Q: What is the target, and where does the binder sit on it?

A: The target is cell shape determination protein CcmA. A 63-residue minibinder lies against strands and loops near the C-terminal end of the target sequence. All structures here are computed, and each change in binding is a prediction rather than a measurement.

Q: Here is the target sequence: METNFIKRHKDSNTFIIKRSSFFDTPVHLDGNLIVGDNTDFWSDIVVTGSLELRKYITIKGSVHAASAIIGAHSMIKGGVKTKQDCTVLDHAMICGNITAGGDVMLRPNIRAGIVYAAGNIGVTGRAYVKELRAEQKIIARKDTL

And this is the starting binder: MISVIKFKEIDPGEVEFQAPNHPVTKIDEDGDDFIITFRSGTVVRLTPTADNKSYDPKVEKEN

Co-folded model of the target and the binder:
């Protein structure tokens, strides 16, 4: 059972953290996690399933998930490691490295350290990184917005 | 060498390439062009061809 700020949807084993929440201890969940806007984490997030961070999320630790979507304008002080795909939305910043066992998709104006993908790395618009390392292809796309 | 990297358009406004020996540190836009910066400092401009089936690379800065 979760707190007033964390709800679980049993059918999909998905936990939902209410927007504008605050966590000062590590968050470890066995399932999928969706995090509402403007939520702050002072430590790590580790989930066994998918992680979806909405907008303006701050994480002072690192992220481990099966797959991840890092919401627009979010900031992660640590790194991101996924077993499969990782998507980084507009203006997000990852101070550490991104390591994905699948593909990485970088939306416009993101910043990150070394971005590794076992598959492809897609970049829409501008990206500023220490290094892109794709085992397959790098795909550059025009930002049409 | 940067000259051996092949830049292939796979859809309008979408180019793919492999550069295992030339790490990429920045991808930028200028109108219809892409501007790719490598860790070496080399800058390559990619301009769409007239038939819009590929991108012509031009080295704008060499390290």
């Amino acid at each position: 059972m979760e707190t007033n700020f964390i709800k679980r949807h049993k059918d999909s084993n998905t936990f939902i953290i209410k927007r504008s929440s605050f966590f000062d201890t590590p968050v470890h969940l066995d399932g999928n996690l969706i995090v509402g806007d403007n939520t702050d984490f002072w430590s790590d997030i580790v989930v066994t399933g998918s992680l979806e961070l909405r907008k303006y999320i701050t994480i002072k630790g690192s992220v481990h998930a099966a797959s991840a979507i890092i919401g627009a304008h979010s900031m992660i002080k640590g790194g991101v490691k996924t077993k499969q795909d990782c998507t980084v939305l507009d203006h997000a910043m990852i101070c550490g490295n991104i390591t994905a066992g699948g593909d990485v998709m970088l939306r416009p104006n993101i910043r990150a350290g070394i971005v590794y993908a076992a598959g492809n790395i897609g970049v829409t618009g501008r990206a500023y990184v220490k290094e892109l390392r794709a085992e397959q292809k790098i795909i550059a796309r025009k930002d049409t917005l | 060498m940067i000259s051996v990297i092949k830049f292939k358009e796979i859809d309008p406004g979408e180019v793919e390439f492999q550069a295992p020996n030339h790490p990429v540190t920045k991808i930028d836009e200028d109108g219809d062009d892409f501007i790719i910066t490598f860790r070496s400092g080399t800058v390559v401009r990619l301009t769409p061809t007239a038939d819009n089936k590929s991108y012509d690379p031009k080295v704008e800065k060499e390290n």

How do they meet?

A: The binder's second strand runs along target residues Q136 to R141, and its third along G125 to V129, both making backbone hydrogen bonds. Binder loops reach target E131, L132 and K142.

Q: What does K26A do to the starting binder?

A: Predicted affinity rises. Position 26, in the third strand, rests against target Y128 as either lysine or alanine, and binder D28 now gains a hydrogen bond to that tyrosine. Removing the long side chain may give the aspartate better access. K26A is carried forward.

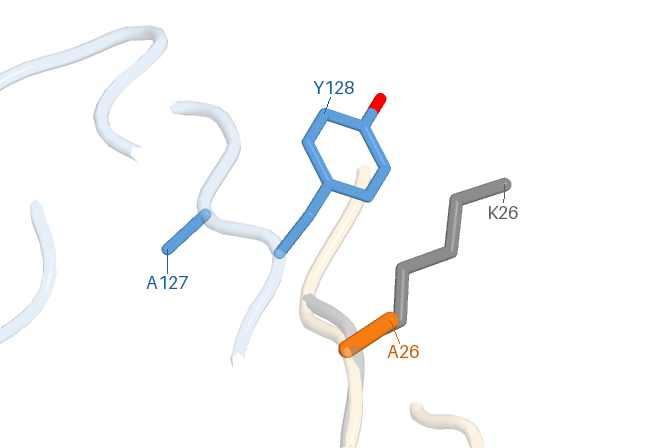
K26A beside target A127 and Y128, with the old side chain gray, the new one orange and target residues blue. These views use one predicted model apiece and draw its polar contacts as dashes; the text counts only contacts that most of the models share.

Q: With that as the best design so far, what about F17T?

A: The modelled interaction gets far weaker. Binder F17, in the second strand, lies against target I138 and shares a backbone hydrogen bond with it. With threonine, the binder has no reliable placement. Threonine offers the same backbone groups, so the likely loss is the large nonpolar ring against the isoleucine. F17 stays.

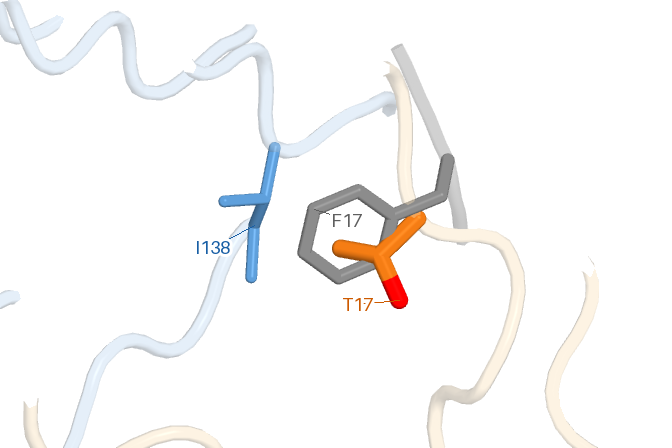
F17T next to target I138.

Q: And N63A?

A: Predicted binding is about the same. This is the binder's C-terminal residue, and neither asparagine nor alanine keeps a steady contact with the target. The substitution is not kept.

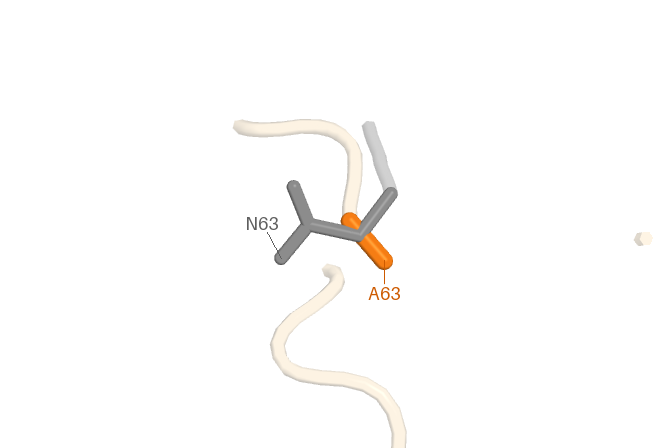
N63A, with no target residue near enough to draw.

Q: The next step is V4D+R39K. How does it fare?

A: The pair is predicted to be advantageous, and both join K26A in the best design so far. Binder R39, in a loop, forms a salt bridge with target E131 but sits close to the positive target R133. Lysine keeps the bridge, settles against E131 and no longer has that like charge close by. Loop position 4 has no lasting target contact either way. Less repulsion at 39 is a plausible explanation, but neither substitution appears alone, so the credit cannot be divided.

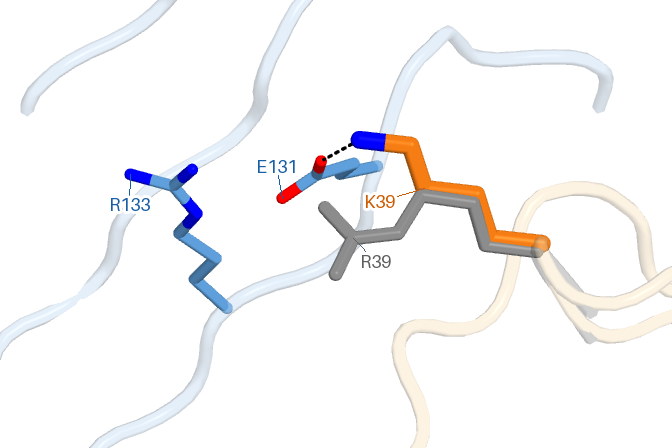
R39K with target E131 and R133.

Q: What happens when D11K reverses a charge?

A: It is predicted to be tolerated, with no clear gain. Position 11, in the binder's first strand, has no steady partner on the target with either charge, which probably explains the indifference. D11 remains.

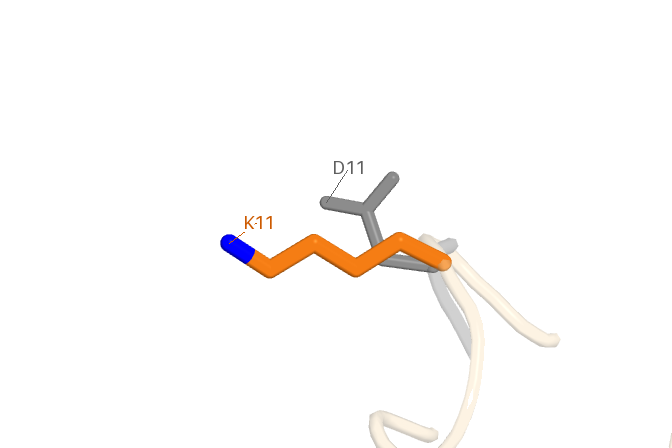
D11K, with no target residue within drawing range.

Q: How about E16D+F34E?

A: Predicted affinity falls sharply, and the pair is dropped. Binder E16, in the second strand, forms a salt bridge with target K137, while F34, in the fourth, lies across target A140, R141 and K142. The variant has no dependable docked arrangement, so its contacts are unknown. Aspartate shortens the acid's reach and glutamate replaces a ring with a charge, but this step cannot separate their effects.

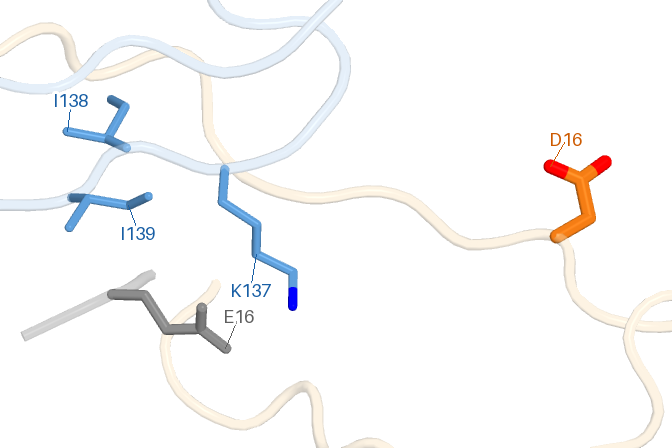
E16D laid onto the earlier design's pose, near target K137, I138 and I139.

Q: What comes of V15E+T25N?

A: This variant is predicted to bind far more weakly and is set aside. Binder V15 makes a backbone hydrogen bond with target A140, and binder T25 makes one with target V129, so both pairing strands change at once. No trustworthy complex emerges afterward. Valine and threonine are beta-branched residues that favor strands, and losing them may unsettle the pairing, though either substitution could be responsible.

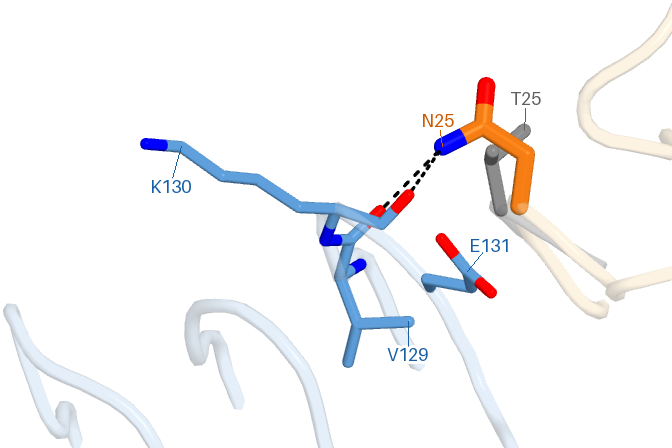
T25N alongside target V129, K130 and E131.

Q: And F34E by itself?

A: It is predicted to be severely damaging even alone. Glutamate only grazes target A140, R141 and K142, where the ring sits snugly. Target K142 also loses its salt bridge with binder E29 and its hydrogen bond to the backbone of binder D33, gaining both kinds of contact with binder D32 instead. Despite its positive charges, this patch seems to need a broad nonpolar partner, perhaps because arginine and lysine have long hydrocarbon stems. F34 is retained.

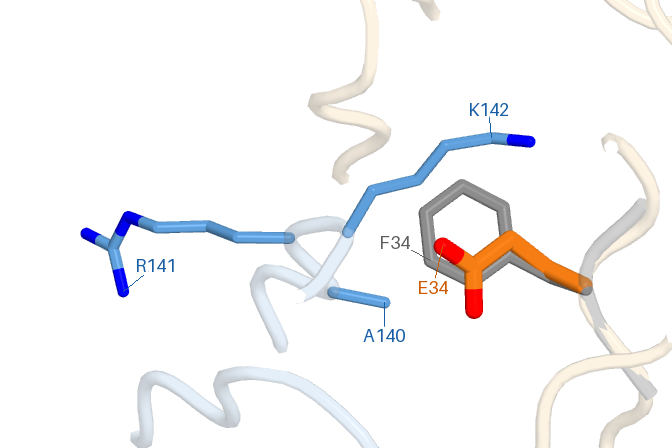
F34E against target A140, R141 and K142.

Q: What does A26V+I27L give?

A: The modelled interaction gets weaker, so A26 and I27 stay. Valine still touches target Y128. Leucine, like isoleucine, meets target V123 and A140 and keeps the backbone bond to A127. Nearby, binder D28 loses its contact and hydrogen bond with Y128 and leans on target R126, while binder E29 loses a contact with target D143. The altered shapes may shift the third strand's fit, but neither can be blamed individually.

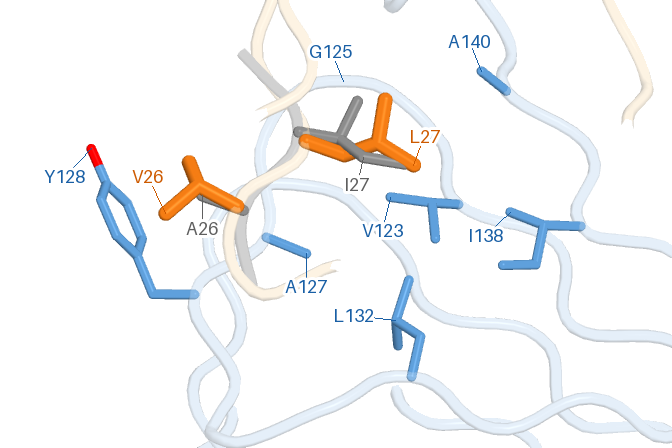
A26V+I27L among target V123, A127, Y128, A140 and their neighbors.

Q: What about D28L, in the same strand?

A: Predicted affinity falls. In the best design so far, D28 makes a salt bridge with target R126 and a hydrogen bond to target Y128. Leucine touches both residues, but its side chain can form neither bond, suggesting that nonpolar contact is a poor replacement here. A new backbone hydrogen bond from binder D32 to target K142 does not make up the difference, and D28 is kept.

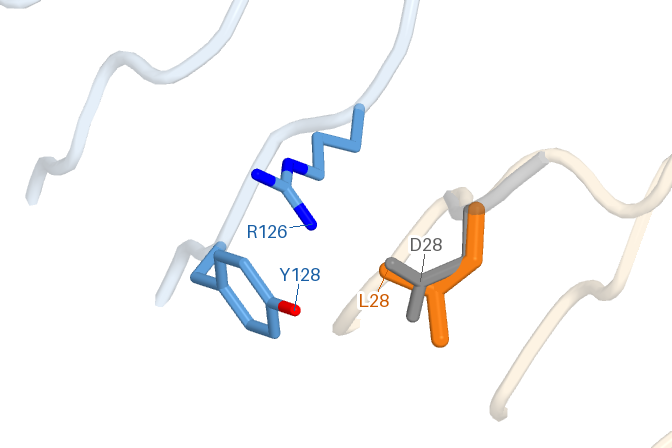
D28L with target R126 and Y128.

Q: How does F17E+I27H turn out?

A: Much weaker binding is predicted, and neither is adopted. Binder F17 normally contacts target I138, and binder I27 contacts target V123 and A140. With both changed, the binder cannot be placed with confidence. Charged or polar groups probably suit this nonpolar surface badly. That agrees with F17T, although the share due to I27H is unknown.

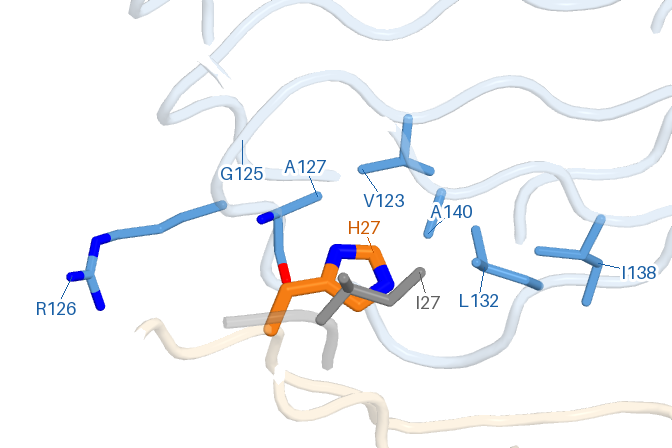
I27H laid onto the earlier design's pose, with target residues including V123, A127, I138 and A140.

Q: And T25V+I27S?

A: The combination is predicted to be strongly damaging and is discarded. The backbone bonds to target V129 and A127 survive, but serine touches only V123 of the two target residues that isoleucine spans, losing A140. Binder D28 also stops resting against target Y128, as does binder K39 against target E131. An underfilled nonpolar space at 27 is a reasonable inference, though T25V may contribute.

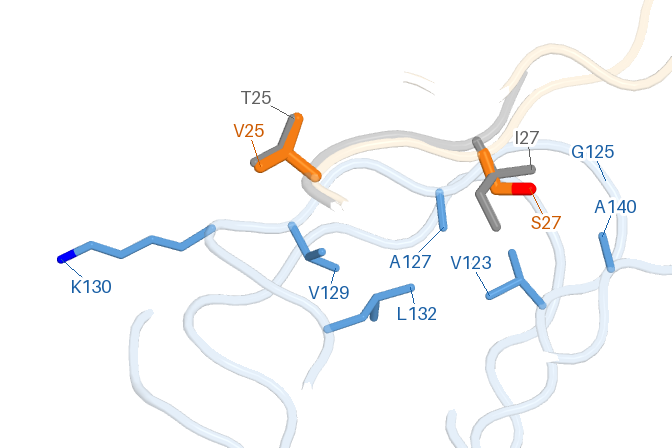
T25V+I27S with target V123, A127, V129, A140 and nearby residues.

Q: What is the effect of E9M?

A: The binder is predicted to bind more tightly, so M9 enters the best design so far. Position 9, in the first strand, has no steady target contact before or after. Elsewhere, binder E16 gains a contact with target I139 and binder E29 loses one with target D143. The effect may be indirect, as these contacts do not clearly explain it.

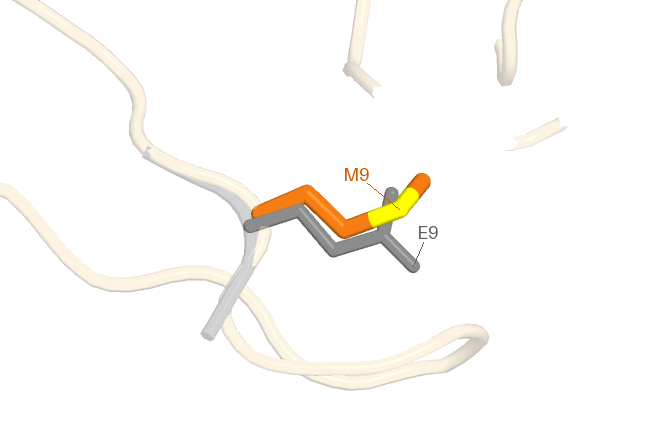
E9M, with no target residue close enough to show.

Q: What follows from P23H+G31Q?

A: Modelled binding weakens, and both loop substitutions are left out. Histidine keeps the proline's contact with target E131 and adds a hydrogen bond, while glutamine keeps the glycine's backbone bond to target K142. The contacts therefore do not account for the loss. Proline restricts a backbone and glycine permits unusual turns, so either replacement might disturb a loop's shape.

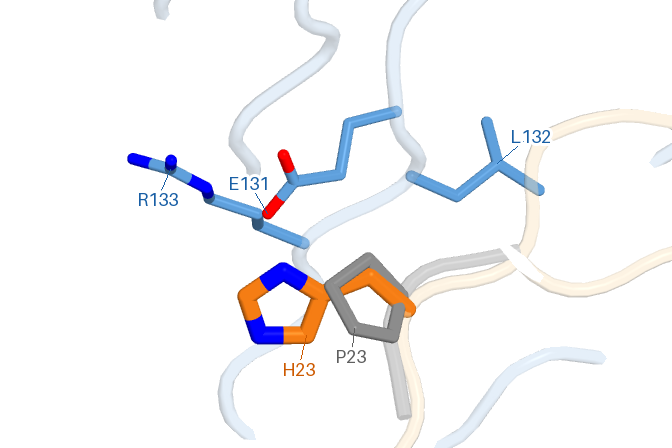
P23H near target E131, L132 and R133.

Q: How does E14I compare?

A: Predicted affinity holds about level. Binder E14, in the second strand, touches target I139 and forms a salt bridge with R141. Isoleucine keeps only a contact with R141, while binder E29 gains a backbone hydrogen bond to target R126. The bridge appears dispensable, or its loss is offset. E14 stays.

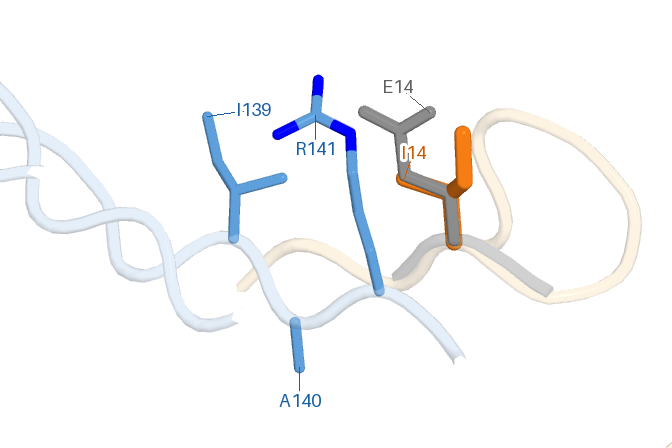
E14I beside target I139, A140 and R141.

Q: And Q18T?

A: The modelled interaction is essentially unchanged. Binder Q18, also in the second strand, touches target Q136 and K137 and hydrogen-bonds to the Q136 backbone. The shorter threonine retains only the K137 contact, suggesting that the hydrogen bond adds little overall. Q18T is not carried forward.

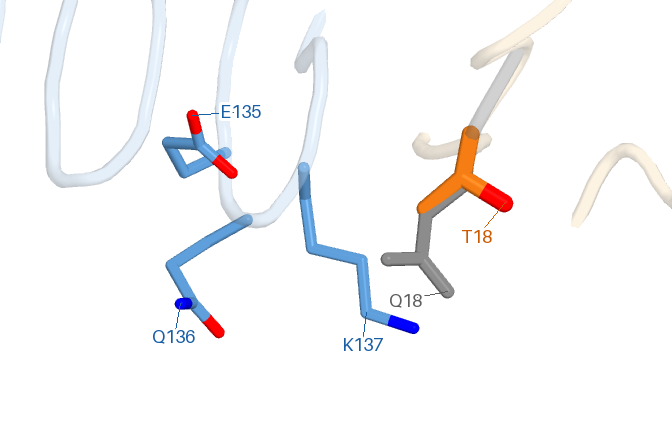
Q18T with target E135, Q136 and K137.

Q: Which design ranks best overall?

A: The one carrying V4D+E9M+K26A+R39K. It is predicted to bind far more tightly than the start, and its interface is modelled with confidence. Its sequence is: MISDIKFKMIDPGEVEFQAPNHPVTAIDEDGDDFIITFKSGTVVRLTPTADNKSYDPKVEKEN

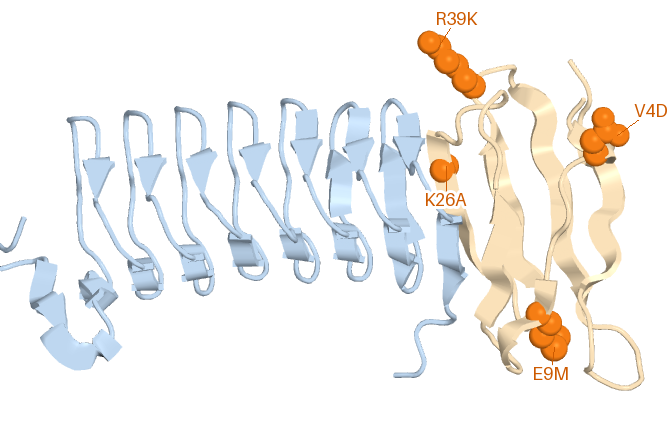
The whole final complex, with the target pale blue, the binder pale orange and side chains that differ from the start as orange spheres.

Q: What does this target want from a binder?

A: The predictions favor two strands that pair with the target's backbone, through binder positions 15 and 17 on one and 25 and 27 on the other, backed by large nonpolar side chains. These are F17 against target I138, F34 across target A140 to K142 and, on evidence from paired substitutions only, I27 against target V123 and A140.

Around them, the predictions prefer a small alanine at 26 beside target Y128 and an aspartate at 28 facing target R126 and Y128. Lysine at 39, opposite target E131, is favored together with D4, and methionine at 9 helps for unclear reasons. Binder positions 11, 14, 18 and 63 tolerate the substitutions tried.

The main thing to avoid is a small, polar or charged residue at 17, 27 or 34, even where a target charge looks inviting. The paired results also argue for leaving V15, T25, P23 and G31 alone, since an apparent extra hydrogen bond or a preserved backbone does not guarantee tighter predicted binding.